Mutating a minibinder against a cupin

The target is a cupin from the Rhizobium/Agrobacterium group.

Target sequence: MNTETIIFGPSDWVPNNPHLPVLLYRGLFADGGPTDFERRFAANGWTGIWANGVFDYQHYHSGAHEVLGIALGSATLLIGGPGGQAIAVAAGDCLVLPAGTGHQNLGCTSNFQVIGAYPKGQHADIQTSAASSETLTKISSVPLPHTDPVQGPSGFLIEKWR

Starting binder sequence: MGTLRFRSPAQMRRIFFSFARSAERAMRRHFSRRGRDEEFDEIDAELQEYVAEFEASSDEAVFRRLLAWLERQAEEHGIEGLPAQ

Folding the sequences together gives this model.
Amino acid sequence: MNTETIIFGPSDWVPNNPHLPVLLYRGLFADGGPTDFERRFAANGWTGIWANGVFDYQHYHSGAHEVLGIALGSATLLIGGPGGQAIAVAAGDCLVLPAGTGHQNLGCTSNFQVIGAYPKGQHADIQTSAASSETLTKISSVPLPHTDPVQGPSGFLIEKWR
Amino acid sequence: MGTLRFRSPAQMRRIFFSFARSAERAMRRHFSRRGRDEEFDEIDAELQEYVAEFEASSDEAVFRRLLAWLERQAEEHGIEGLPAQ
Repeated sequence: MNTETIIFGPSDWVPNNPHLPVLLYRGLFADGGPTDFERRFAANGWTGIWANGVFDYQHYHSGAHEVLGIALGSATLLIGGPGGQAIAVAAGDCLVLPAGTGHQNLGCTSNFQVIGAYPKGQHADIQTSAASSETLTKISSVPLPHTDPVQGPSGFLIEKWR
Repeated sequence: MGTLRFRSPAQMRRIFFSFARSAERAMRRHFSRRGRDEEFDEIDAELQEYVAEFEASSDEAVFRRLLAWLERQAEEHGIEGLPAQ
């Protein structure tokens, strides 16, 4: 398993999160599948677990941090807004997006499936326009999780989101 | 609570069809895992009526009604992963 961090400053209308990096975990599960991610996120106290895709338009969440486990297939995701970074993802990969982070599916395989979840008590809204000062305050006020969704109470997220 | 805003009619259309596809996938998964495929077929038929109405009109009011309807389906059936604003 390889890990990376990327910090995104504001990009056009997308605020991103200039204080918390996006976390990328490569190759968590050799044989992957939705059950592996669902169990892992639940075991680490992340909630609201769903199975779906990533929207094909740029959006961000002001009310929640988000984890995306790539359960099946592959995609190219534009992370960080219009001036962000196109990131190839495949089954077994996982992204943690801090609140405010733009994301968009640029293209995927027909079987592409993502398992998503949120820290306890956080709920994703969908934002598709510039952030007001109130929205920026909401983003900056989203609590840090107590656990890494992949690695638990002493994982990569805990180290990098200080 | 819905604060979804649209920067253009073209963006709204893109978002609408993305929401409709995502809703279908979440509902199909939910009902199929529970052996309730006939109930999915009935709910999907209603979803497709929203799609047809929006294709004909591109009316934001149709999109807002879809969002409210999806919220009710999520509450009634306990469906996770439905698109919301």

All structures and effects on binding are computed, not measured, and may be mistaken.

1. The first mutant combines R14N and S18F in the binder's first helix. The starting design cannot be placed reliably on the target, so neither old residue has known contacts. Predicted affinity falls. The mutant's placement is also uncertain, leaving no structural explanation, and the starting design remains the parent.

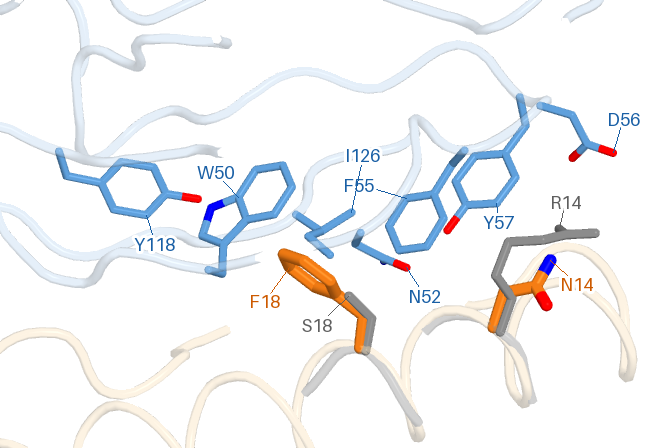
R14N and S18F near target F55, D56 and Y57, with the old binder laid onto the new pose, old side chains gray, new ones orange and target residues blue. In every panel, a dashed line is a polar contact in that particular model; the description keeps to bonds found in a majority of the models.

2. P83L changes the binder's C-terminal loop, where the proline's contacts are likewise unknown. Predicted affinity rises, and this mutant becomes the parent. The leucine only grazes target I126, too little to explain the gain. Removing the rigid proline may let the tail settle against the target.

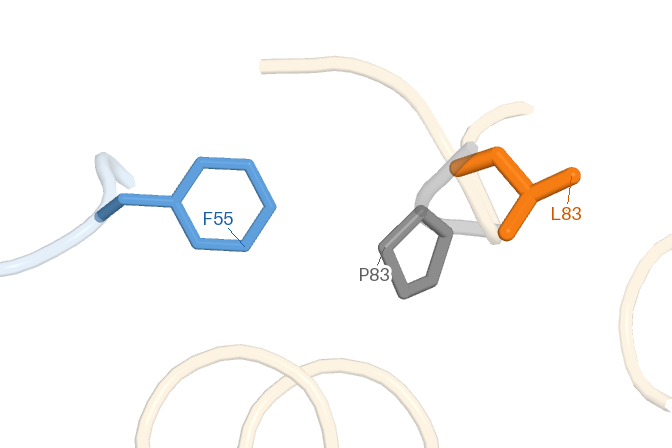
P83L, shown with target F55.

3. L4V and R5L alter the N-terminal loop, where L4 rests against target I126 and the backbone of R5 hydrogen-bonds to target T128. The pair lowers predicted affinity and is discarded. The backbone bond survives, but V4 only brushes I126 and T128, and binder R21 loses a salt bridge to target D56. Valine may be too short here, though the two mutations cannot be judged separately.

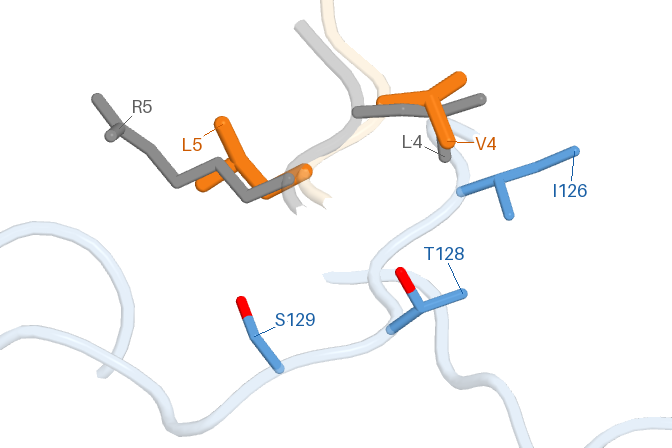
L4V and R5L beside target I126, T128 and S129.

4. S22Q replaces a serine in the first helix that lies against target F55 and hydrogen-bonds to target N52 through both side chain and backbone. Predicted affinity falls sharply, and the binder no longer has a dependable placement. The helix probably approaches the target too closely here to accommodate glutamine. The serine stays.

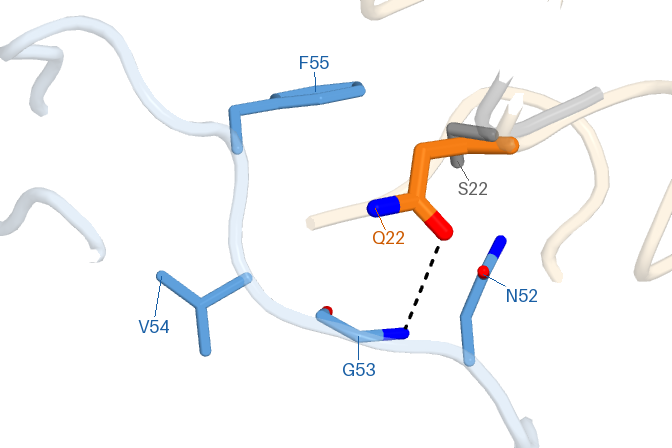
S22Q with target N52, G53, V54 and F55.

5. Farther along that helix, R29H replaces an arginine touching target A51 and Q113. Predicted affinity hardly moves, and the parent is retained. Histidine keeps the A51 contact but not Q113, while binder R33 gains a salt bridge to target E38 and binder E80 meets target G48. The Q113 contact seems either minor or easily offset.

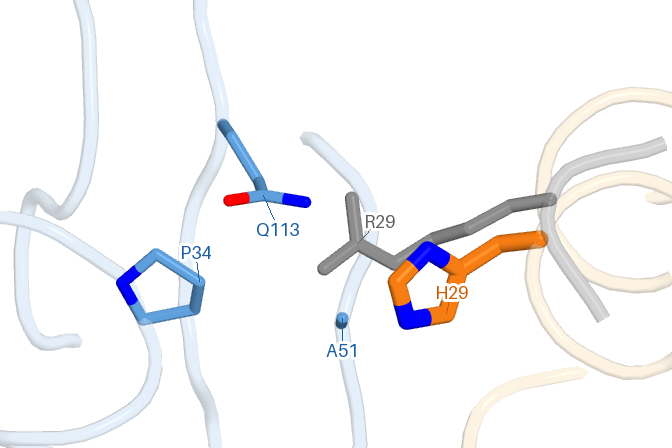
R29H near target P34, A51 and Q113.

6. R5N changes only the loop residue whose backbone bonds to target T128. There is no appreciable change in predicted affinity, so R5 stays. Asparagine makes the same bond, as expected of an interaction that needs no particular side chain. Elsewhere, binder F19 meets target Y57 and binder R29 bonds to the backbone of target A51, without evident benefit.

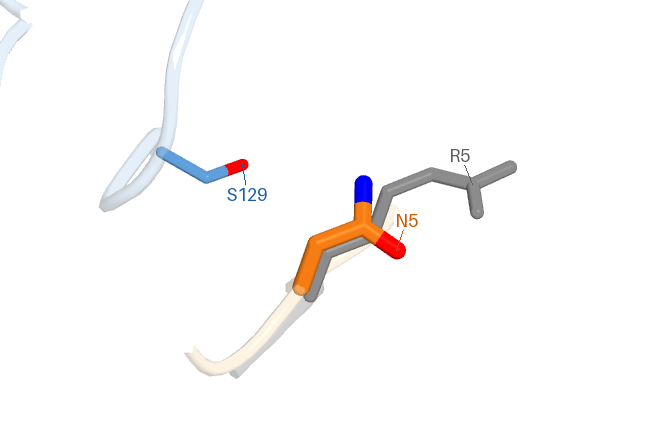
R5N beside target S129.

7. R7E reverses a charge in the same loop. The arginine lies against target W13 and S129 and hydrogen-bonds to the backbone of target T128. Predicted affinity falls, and the mutation is dropped. Glutamate keeps only the S129 contact, although binder F19 now reaches target I126. Arginine can lie along an aromatic ring and donate a bond to a backbone carbonyl, and the shorter, acidic residue probably fills neither role.

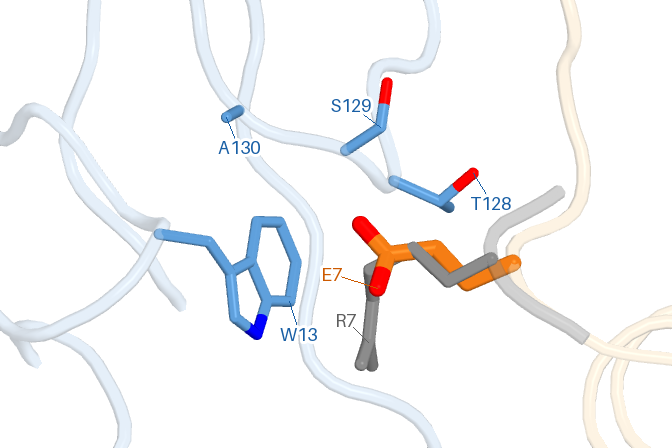
R7E with target W13, T128, S129 and A130.

8. F19H exchanges one ring for another in the first helix, where the phenylalanine leans on target F55. The result is a large rise in predicted affinity and a new parent. Histidine keeps the F55 contact, and it also touches and hydrogen-bonds to target Y57. The likely advantage is a ring that still fits among aromatic neighbors while offering the polar nitrogens that phenylalanine lacks.

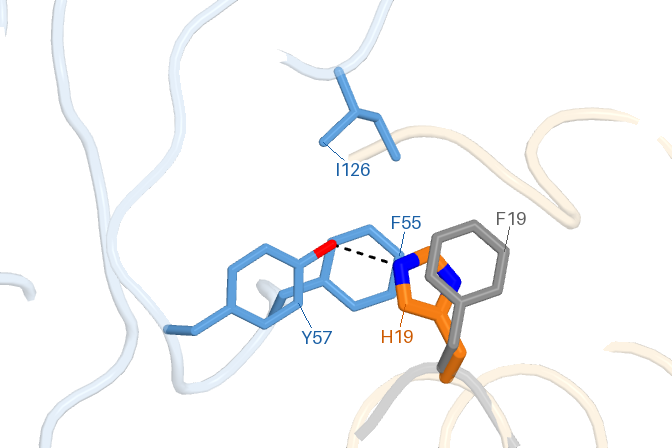
F19H among target F55, Y57 and I126.

9. G81I puts a branched side chain in the C-terminal loop, where glycine lightly contacts target W50 and N52. Predicted affinity declines, so glycine is kept. Isoleucine finds no lasting partner, and binder E80 loses its contact with W50. Binder R29 gains a salt bridge to target E38 and binder A84 meets target A124, but these do not compensate. The loop may need a bend that glycine adopts more easily.

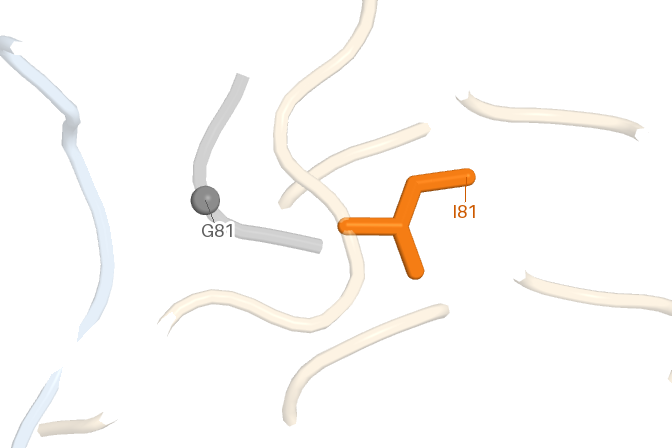
G81I, with the old binder laid onto the new pose and no target residue close enough to be drawn.

10. R25V and Q85L are made together. In the first helix, R25 hydrogen-bonds to the backbone of target F112. The terminal Q85 lies against target W50 and N52 through F55, bonding to N52 and the backbones of V54 and F55, while its own backbone bonds to target H59, H61 and H103. Predicted affinity rises, and both mutations are carried forward. V25 now rests on N52. L85 keeps contact with W50, N52 and F55 and the backbone bonds to H59 and H61, but loses the other bonds. Binder G81 gains a backbone bond to N52, binder A84 meets target A124, and contacts around target T128 and S129 rearrange. Leucine plausibly suits the aromatic surroundings, but neither mutation can be credited alone.

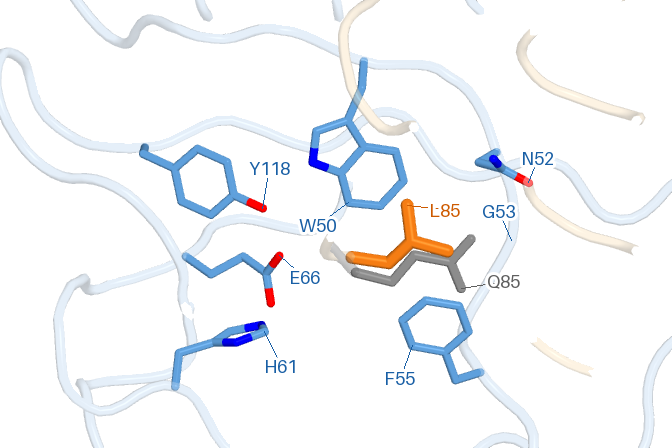
Q85L with target W50, N52, F55, H61, E66 and Y118.

11. P9K changes a proline at the start of the first helix that has no persistent contact with the target. Predicted affinity is essentially unchanged, and the parent stands. Lysine makes no lasting contact either, which suggests that this position lies outside the interface.

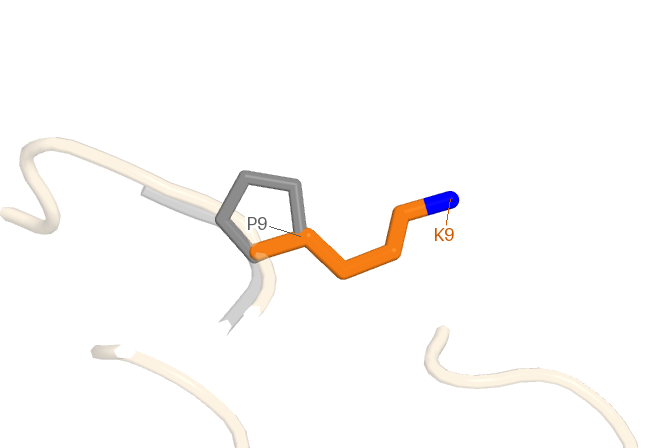
P9K, with no target residue near enough to be drawn.

12. V25S and R33H replace two helix residues: the valine touching target N52 and an arginine forming a salt bridge with target E38. Predicted affinity holds about level, and neither mutation is adopted. Serine only skims N52, histidine loses the bridge, and binder I15 gains contact with target T128. Unless opposing effects cancel, neither old interaction matters much, which hints that Q85L contributed more than the valine to the earlier gain.

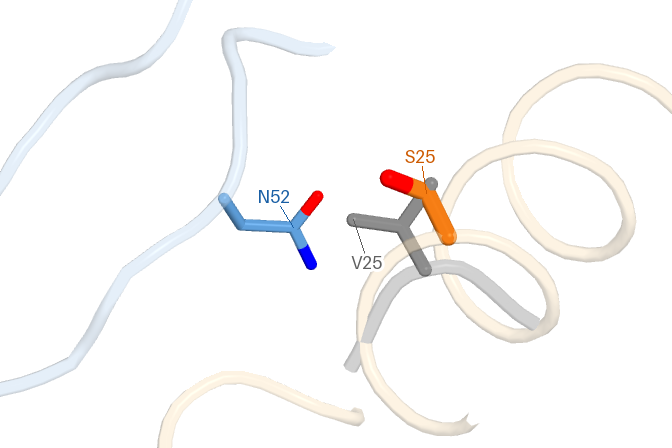
V25S beside target N52.

13. S18P replaces a helix serine that touches target Y57 and hydrogen-bonds to both the side chain and backbone of target D56. Predicted affinity falls steeply, and the mutant is set aside. Proline still touches Y57 but makes neither bond. Binder L85 loses its bond to target H61, and binder R5 and A84 lose contact with target S129 and I126, respectively, though A84 gains a backbone bond to target Y118. Losing the hydroxyl and distorting the helix probably both contribute.

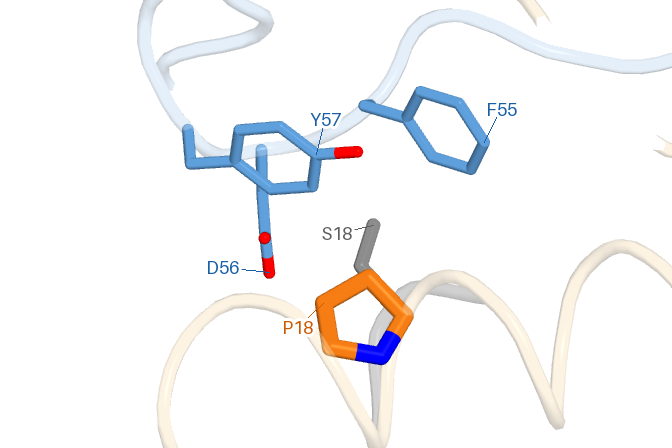
S18P with target F55, D56 and Y57.

14. R5E reverses the charge of a residue that now touches target S129 as well as bonding through its backbone to target T128. The effect on predicted affinity is negligible, so the parent is unchanged. Glutamate preserves both interactions and adds a hydrogen bond to S129. That bond may earn little because water can satisfy the same groups. As with R5N, the backbone seems to matter more than the side chain.

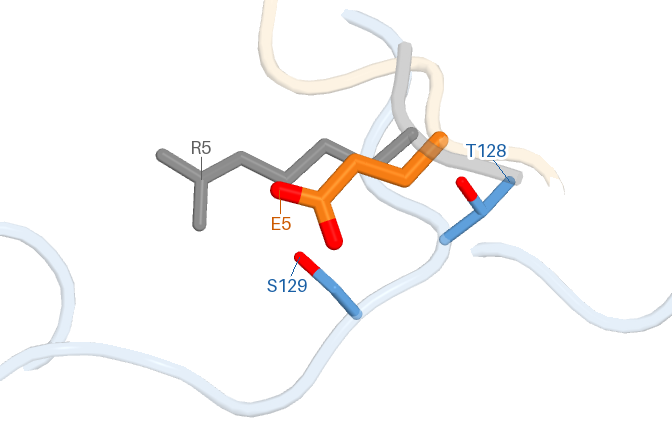
R5E beside target T128 and S129.

15. I15L substitutes an isomer for the helix isoleucine resting against target Y57. Predicted affinity falls, and isoleucine is retained. Leucine still touches Y57, but binder S18 loses its bond to the backbone of target D56, and binder R5 and A84 lose their contacts with target S129 and I126. A new backbone bond between binder L85 and target F55 does not make up for this. The different branching may shift how the helix sits.

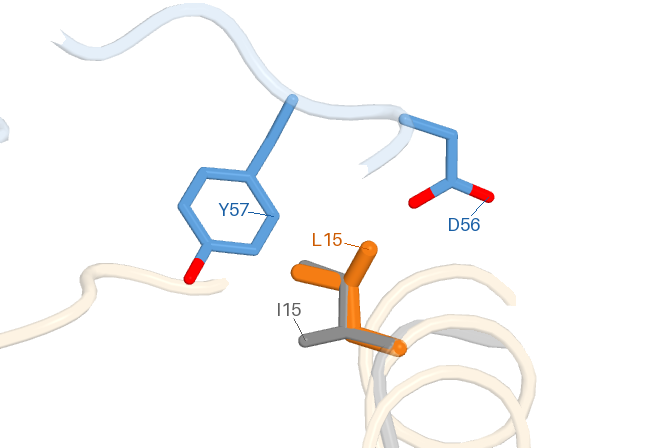
I15L near target D56 and Y57, with the old binder laid onto the new pose.

16. R29M removes the charge from the helix residue lying against target A51. Predicted affinity stays about the same, and arginine is kept. Methionine makes the same contact, as histidine did, so this position appears to need no positive charge.

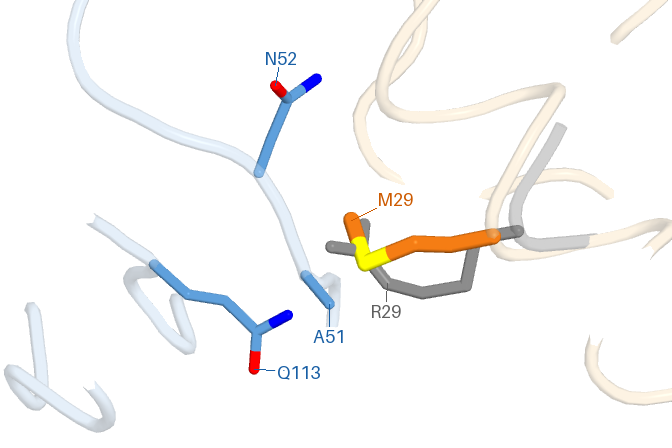
R29M with target A51, N52 and Q113.

The best design overall is the mutant from trial 10, carrying F19H, R25V, P83L and Q85L. Its predicted affinity is far above that of the starting design, and its interface is modelled with confidence.

Final binder sequence: MGTLRFRSPAQMRRIFFSHARSAEVAMRRHFSRRGRDEEFDEIDAELQEYVAEFEASSDEAVFRRLLAWLERQAEEHGIEGLLAL

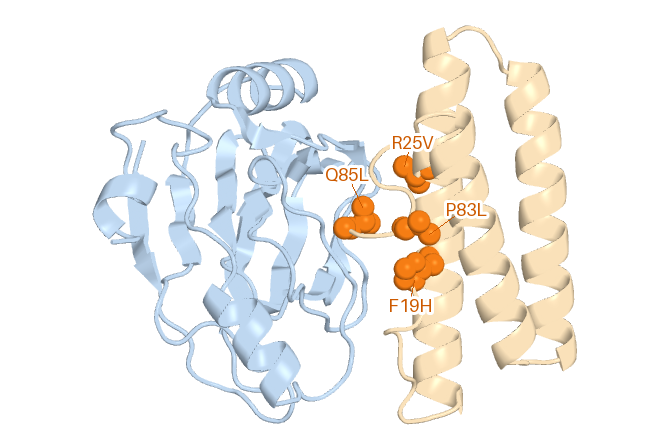
The final complex, with the target pale blue, the binder pale orange and side chains that differ from the start as orange spheres.

The predictions favor a binder whose helix fits closely against target N52, F55, D56 and Y57. On the binder, this means isoleucine at 15 against Y57, serine at 18 to bond with D56, histidine at 19 to touch both aromatic rings and bond with Y57, and a small serine at 22 beside N52.

The binder's terminal loops extend this interface. At the C-terminal end, the predictions favor glycine at 81, leucine over proline at 83, and probably leucine at 85, against target W50 and F55 with its backbone bonded to target H59 and H61. At the N-terminal end, they favor arginine at 7 for target W13 and T128 and, less certainly, leucine at 4 for target I126. Binder positions 5, 9 and 29 tolerate the single mutations tried, and 25 and 33 tolerate a joint change. The changes to avoid are proline at 18 and glutamine at 22 above all, followed by glutamate at 7, leucine at 15 and isoleucine at 81.